# Nanobody mutations at the interface with a RusA family endodeoxyribonuclease

The target was the RusA family crossover junction endodeoxyribonuclease from Pleionea sp. CnH1-48.

Target sequence: MTTEWVTVYIKPFSTNQIHLGRKVLSPNYRHFRKEFSKLLPDIEVPKGPLVLSVVVGVSNRNSDLDNTFKPFLDALAERYGFNDRQIFRIIATKKIVKKGKESFNFNLSEYQGET

Starting nanobody, numbered sequentially along the chain: QVQLVESGGGPVEAGGSLRLSCAASGRTSSIYEMAWFRQAPGKEREFLSVLNLKTGTTSIADSVKGRFTMSRDPAKITVYLQMNGLKPEDTAVYYCAASNQYIANWANVDEDDLDWGQGTQVTVSS

Predicted complex (target, then binder):
């Protein structure tokens, strides 16, 4: 079972900006989570182990792809009610886009491998 | 490949109505959403409306809410834009677009991610 591909035009958030100092969530991270949650559609997420496929659109070629994973995954898991321990595979691609057109393009599917 | 052909444009008097059509052909099974845009002379292309082909749900931009309505032919990949209460400021080229994915925020869409029709001219006289 595979969900449809969803595109959300939002600037990816970096893991290293989640906190202001020790364990205080940054205001920018709170804003990202609120905005992203509003944009995410209702989708039927498969039960059990998951594959996340994602294309991350960034406007700076030097942006690190992996720095976007935790904020993005946390937002998805909260919105759709799964635990990130259910993610058995991530297929991720960095795409260079124009400034102002940053994005996530993703789907979720059942992991078919041995668990 | 998806091809989109708009029709139904033309001249109309202020206060009048028009219905635009957009027929899709080619790999239409890949289309998830279809949308209407317009571009007035000297202005940026403006999102108007989107229809989700799987659910039949529509969304319409605030600027034309109450006057414009989007619908589809359930038997084929054709969408319509019903335009009522037309004003001279509605004069524009109207474009049909198609996406092979769900787009959460159409107002911010990257136009390079869409398939486009050639447009149909609507001219509203006072």
């Amino acid at each position: 079972m595979t969900t449809e591909w969803v595109t959300v035009y939002i600037k990816p958030f970096s893991t290293n900006q989640i906190h202001l100092g020790r364990k205080v969530l940054s205001p920018n991270y709170r804003h990202f989570r609120k905005e992203f949650s509003k944009l995410l559609p209702d989708i039927e997420v498969p039960k059990g182990p998951l594959v996340l496929s994602v294309v991350v659109g960034v406007s700076n070629r030097n942006s690190d792809l992996d720095n976007t994973f935790k904020p993005f995954l946390d937002a998805l898991a909260e919105r759709y009610g799964f635990n990130d321990r259910q993610i058995f595979r991530i297929i991720a691609t960095k795409k260079i886009v124009k400034k102002g057109k940053e994005s996530f393009n993703f789907n979720l599917s059942e992991y078919q491998g041995e668990t | 490949q998806v091809q989109l052909v708009e029709s139904g444009g033309g001249p109309v008097e202020a206060g009048g109505s028009l219905r635009l059509s957009c027929a899709a052909s080619g790999r239409t099974s890949s289309i998830y959403e279809m949308a209407w845009f317009r571009q007035a002379p000297g202005k940026e292309r403006e999102f108007l409306s989107v229809l989700n082909l799987k659910t039949g749900t529509t969304s319409i931009a605030d600027s034309v809410k109450g006057r414009f309505t989007m619908s589809r032919d359930p038997a084929k990949i054709t969408v319509y834009l019903q335009m009522n209460g037309l004003k001279p400021e509605d004069t524009a080229v109207y474009y049909c677009a198609a996406s092979n994915q769900y787009i959460a925020n159409w107002a911010n869409v990257d136009e390079d991610d869409l398939d486009w029709g050639q447009g149909t001219q609507v001219t509203v006289s006072s």

All structures and changes in binding described here were predicted by computation, and none was measured.

## CDR3 beside target Trp5 and Tyr9

Trial 1 made Y102H in the binder's CDR3, and the prediction placed it about level with the starting design. Tyr102 had formed backbone-to-backbone hydrogen bonds with target Trp5 and Thr7 while resting against target Val6 and Pro41. Histidine kept all of these, although binder Gln101 lost its contact with target Trp5 and binder Ala104 came away from target Val8 and Leu39. Backbone pairing does not call for one particular side chain, and a smaller aromatic ring seemed an adequate substitute. The starting design was kept.

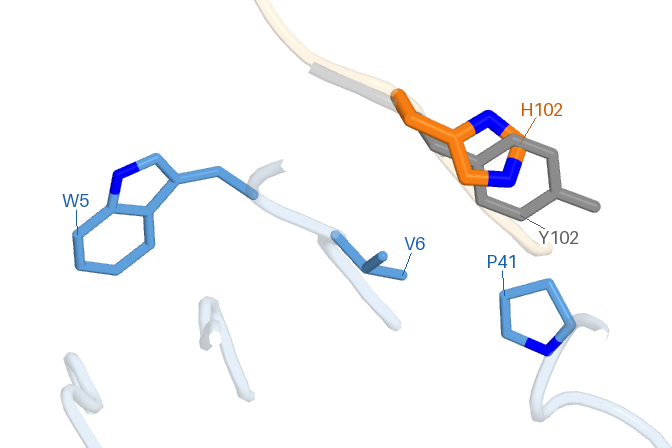
Y102H is shown with the old side chain in gray, the new one in orange, and target Trp5, Val6 and Pro41 in blue. These views use one predicted model apiece and draw its polar contacts as dashes; the text counts only contacts that most of the models share.

In trial 2, D110Q appeared detrimental to predicted binding and was set aside. Binder Asp110, further along CDR3, had lain against target Tyr9 and Lys101. Glutamine stayed on Tyr9 and added a backbone hydrogen bond to it, but lost the contact with Lys101. Its side chain is one carbon longer, and may have fitted less well between these two target residues.

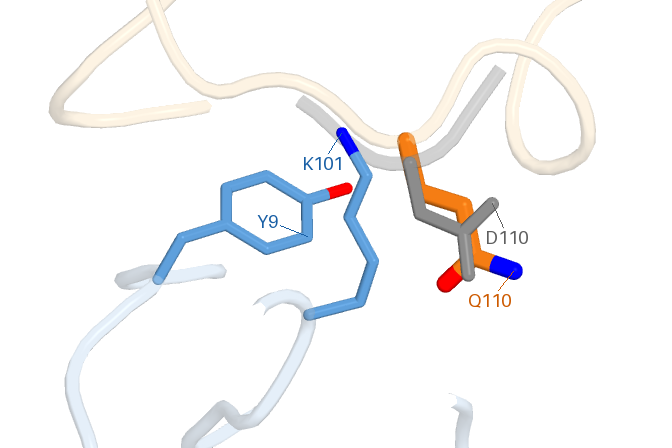
D110Q is shown beside target Tyr9 and Lys101.

Trial 3 tested D110L, and its computed effect was strongly unfavorable relative to the starting design, which remained in place. The variant could not be positioned reliably on the target, so there were no new contacts to compare with those of aspartate. A branched, nonpolar side chain cannot form hydrogen bonds, and it plausibly made a poor neighbor for the charged end of target Lys101.

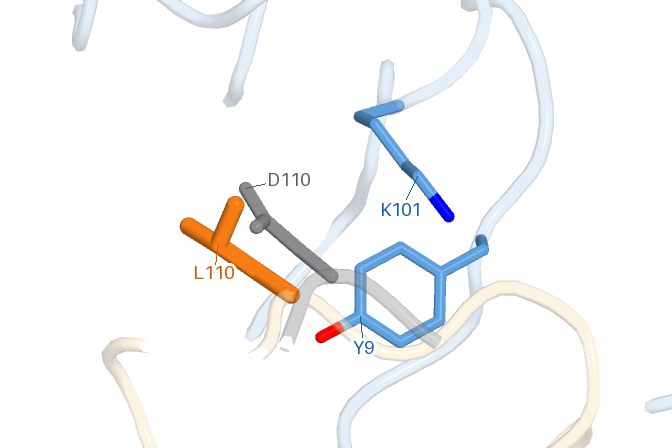
D110L is shown with target Tyr9 and Lys101.

## Around target Glu4 and Lys98

With Y32K in trial 4, the predicted affinity of the binder rose, and this variant became the best design so far. Tyr32 in CDR1 had leaned on target Glu4, whereas lysine only grazed it. Binder Tyr102 gained a contact with Glu4 while losing its backbone bond to target Trp5 and its contact with target Pro41. Binder Gln101 also came off Trp5.

These contacts alone did not explain the gain. One possibility was that a positive charge suited the neighborhood of the acidic Glu4, since opposite charges attract even without close packing.

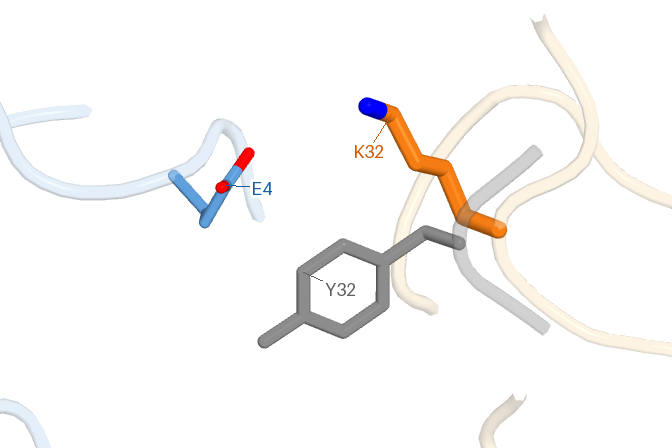
Y32K is shown next to target Glu4.

Trial 5 added D112R to the Y32K design, and what it did was lower the modelled affinity sharply. In the best design so far, Asp112 of CDR3 formed a salt bridge with target Lys98. Arginine made only glancing contact with target Val97 and Lys98, and binder Asp110 lost its own salt bridge to that lysine. A new salt bridge from binder Lys32 to target Glu4 and a restored backbone bond from binder Tyr102 to target Trp5 did not compensate. The likely problem was a long, positive side chain placed beside a positive target residue. The mutation was dropped.

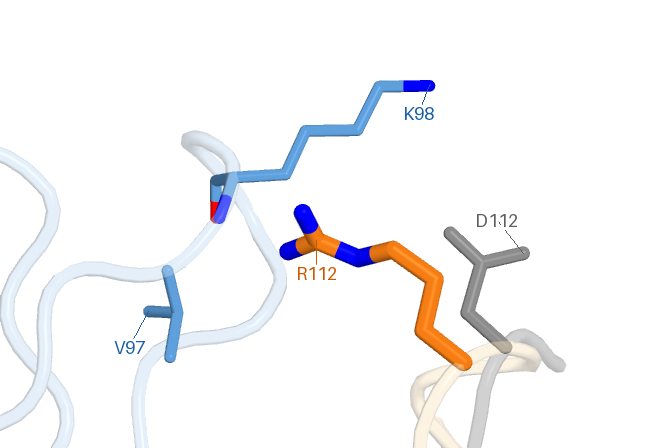
D112R is shown with target Val97 and Lys98.

## CDR3 along the target strand from Val6 to Tyr9

In trial 6, I103Y was predicted to make the binder far less sticky toward the target, and it was not kept. Binder Ile103 had sat against target Tyr9, flanked in CDR3 by two residues whose backbones paired with target Thr7. No dependable bound arrangement emerged for the tyrosine variant. A large ring may have crowded Tyr9 and disturbed the pairing on either side, but there were no contacts to confirm this.

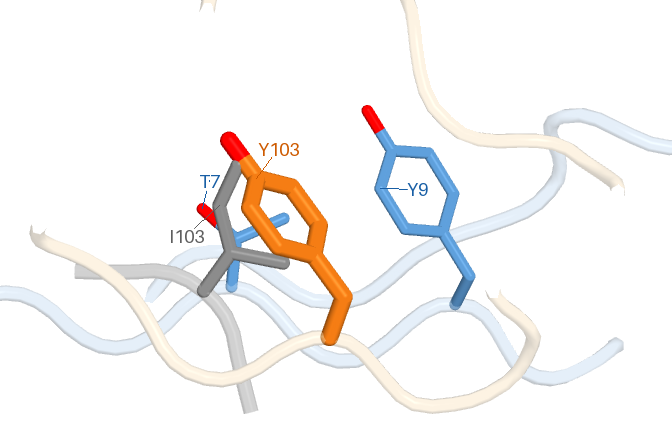
I103Y is shown alongside target Thr7 and Tyr9.

Trial 7 combined I103L and N105H, and the prediction put the pair far below the best design so far. Both original binder residues had touched target Tyr9. Asn105 had also hydrogen-bonded to the backbone of Tyr9 and rested on target Leu39. How the double mutant would sit on the target was left uncertain. Leucine moves the branch point of the side chain and histidine replaces a small amide with a ring, so either could have spoiled a close fit. Their effects could not be separated, and neither was carried forward.

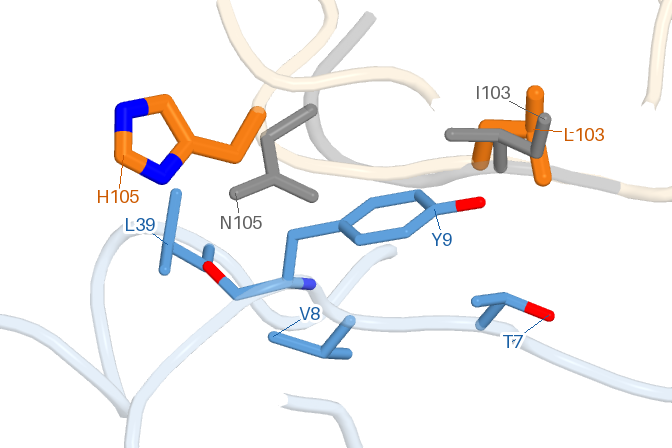
I103L and N105H are shown with target Thr7, Val8, Tyr9 and Leu39.

In trial 8, Y102F together with A107P appeared beneficial to predicted binding, and both joined Y32K in the best design so far. Phe102 lay against target Glu4 and paired its backbone with target Thr7, just as tyrosine had. Binder position 107 had no lasting contact with the target as either alanine or proline, so the contacts offered no explanation. Removing the hydroxyl could have made the ring easier to bury, or proline could have stiffened CDR3 in a suitable shape. Neither mutation was tried alone, so the credit belonged to the pair.

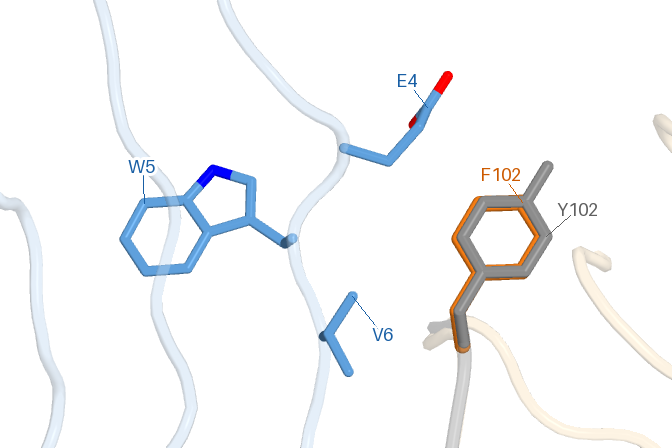
Y102F is shown with target Glu4, Trp5 and Val6.

Trial 9 introduced F102E, with a computed effect that was very unfavorable for binding. Whereas Phe102 had contacted target Glu4 and Thr7, the glutamate variant gave no trustworthy model of the complex. The mutation removed an aromatic surface and put a negative charge at a position next to the acidic Glu4, and both changes may have contributed. The binder kept Phe102.

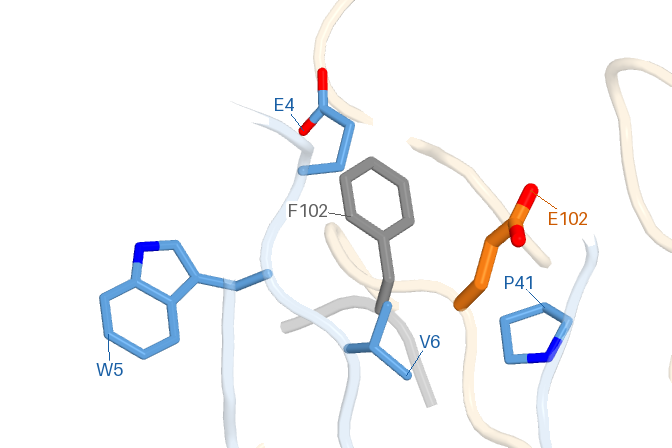
F102E is shown with target Glu4, Trp5, Val6 and Pro41.

## CDR3 near target Lys101

With D110N in trial 10, predicted affinity stayed about where it was, and the best design so far did not change. In that design, binder Asp110 touched target Tyr9 and Lys101 and formed a salt bridge with target Lys98. Asparagine, nearly the same shape but uncharged, preserved the first two contacts and gave up the salt bridge. Taken with the glutamine and leucine results, this suggested that a short, polar side chain mattered more here than a negative charge.

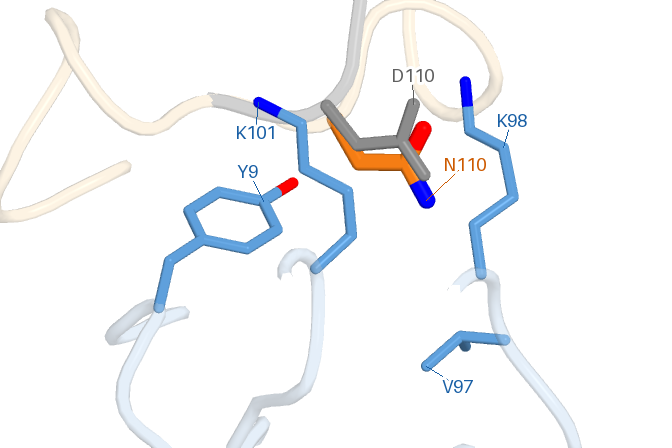
D110N is shown among target Tyr9, Val97, Lys98 and Lys101.

Trial 11 paired F102Q with N108P, and together they greatly lowered the expected affinity. Gln102 retained the backbone bond to target Thr7 but no longer lay against target Glu4. The backbone of binder Asn108 had hydrogen-bonded to target Lys101, while proline rested on target Tyr9 instead. Next to it, binder Val109 traded its backbone bond to Lys101 for simple packing, and binder Asp110 lost both its contact with Tyr9 and its salt bridge to target Lys98.

Proline restricts the backbone and may have reshaped this part of the loop, although losing the ring at position 102 could equally have been responsible. Both mutations were discarded.

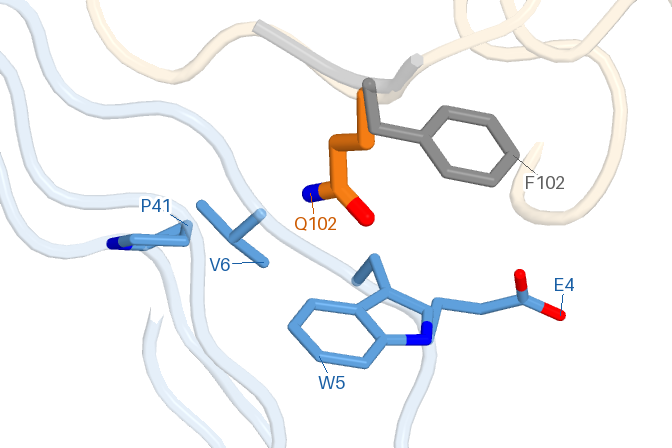
F102Q is shown with target Glu4, Trp5, Val6 and Pro41.

## Polar CDR3 side chains facing target Thr7, Tyr9 and Lys98

In trial 12, Q101T made the binder stickier toward the target in the prediction, and it was added to the best design so far. Binder Gln101 had hydrogen-bonded to target Thr7. Threonine kept that bond and also settled against target Trp5. In addition, binder Phe102 gained a backbone bond with Trp5, and binder Asp113 regained a salt bridge with target Lys95. Threonine is short, branches close to the backbone and tends to favor extended conformations, so it may have helped CDR3 line up along the target strand.

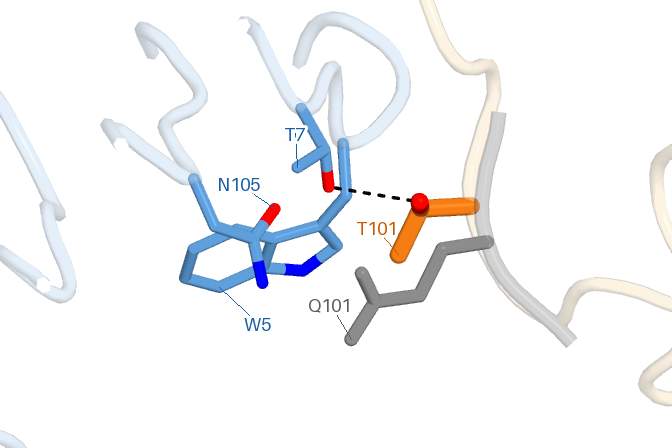
Q101T is shown with the target's Trp5, Thr7 and Asn105.

Trial 13 made N105D in the binder, which the prediction placed far below the best design so far. Asparagine had hydrogen-bonded to the backbone of target Tyr9 and fitted against target Tyr9 and Leu39. Aspartate lost the bond and scarcely reached either residue, and a new backbone bond from binder Asp110 to Tyr9 did not make up for it. The two side chains are almost the same size, which pointed to chemistry as the cause: aspartate lacks the amide hydrogen bond donor, and its charge is costly to take out of water. Asn105 was retained.

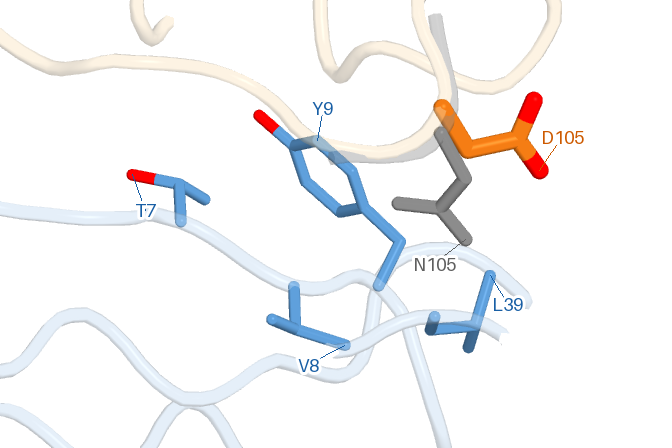
N105D is shown with target Thr7, Val8, Tyr9 and Leu39.

In trial 14, N105K with D113Y appeared highly detrimental to predicted binding, and neither was kept. Both original binder residues had hydrogen-bonded to target Tyr9, and Asp113 had also formed the salt bridge with target Lys95. The variant had no reliable placement on the target. Lysine may have been too long for the space that asparagine filled, and tyrosine could not supply a salt bridge, but the share of each mutation remained unknown.

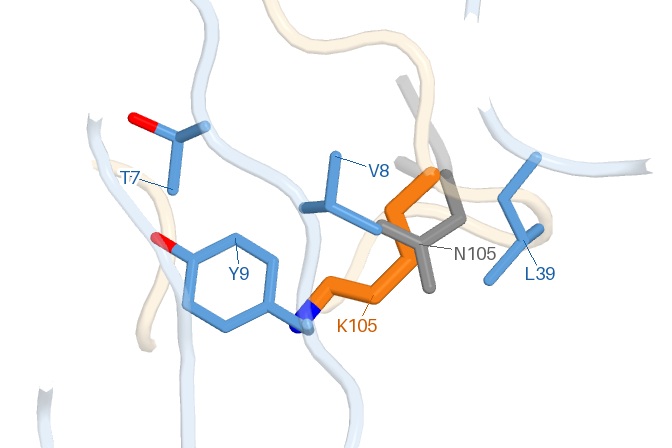
N105K is shown with target Thr7, Val8, Tyr9 and Leu39, with the variant laid onto the earlier design's pose.

Trial 15 combined D110N and D112N, and the computed effect was roughly neutral, leaving the best design so far unchanged. Binder Asn110 touched target Tyr9 and Lys101 as aspartate had. Binder Asn112 lost the salt bridge to target Lys98 and made no persistent contact in its place. That bridge therefore seemed dispensable, which suggested that the earlier penalty for D112R came from the charge or bulk of arginine more than from the loss of aspartate.

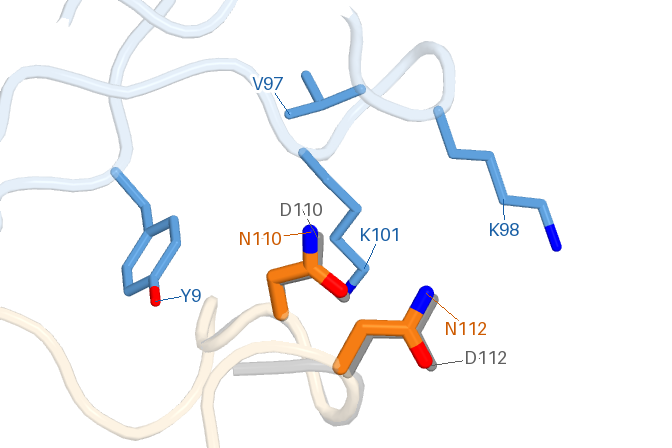
D110N and D112N are shown with target Tyr9, Val97, Lys98 and Lys101.

## The whole interface

The best design overall came from trial 12 and carried Y32K, Q101T, Y102F and A107P. It was predicted to bind far better than the starting nanobody, and its interface was modelled with confidence.

Final sequence: QVQLVESGGGPVEAGGSLRLSCAASGRTSSIKEMAWFRQAPGKEREFLSVLNLKTGTTSIADSVKGRFTMSRDPAKITVYLQMNGLKPEDTAVYYCAASNTFIANWPNVDEDDLDWGQGTQVTVSS

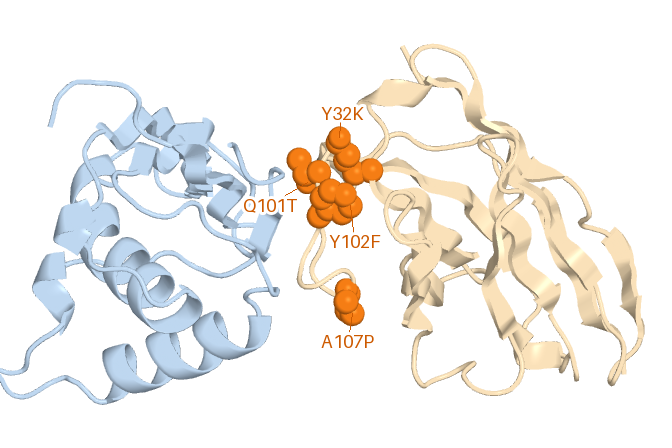
The whole final complex is shown with the target in pale blue, the binder in pale orange, and the side chains changed by Y32K, Q101T, Y102F and A107P as orange spheres.

The predictions favored a CDR3 running alongside the target strand, with the backbones of binder residues 102 and 104 paired to target Thr7 and that of 102 also to target Trp5. Along this stretch of the binder they favored threonine at 101, an aromatic ring at 102, isoleucine at 103 and asparagine at 105. Phe102 and Pro107 were supported only as a pair. Outside CDR3, they favored positive charge near target Glu4, which formed salt bridges with binder Lys32 and Lys54 in the final model.

Binder Val109, Asp110 and Asp113 completed the contacts around target Tyr9 and reached target Lys101 or Lys95, although positions 109 and 113 were never mutated alone. Aspartate or asparagine served about equally at 110 and 112. The predictions argued against glutamate at 102, tyrosine at 103, aspartate at 105, glutamine or leucine at 110, and arginine at 112 beside target Lys98.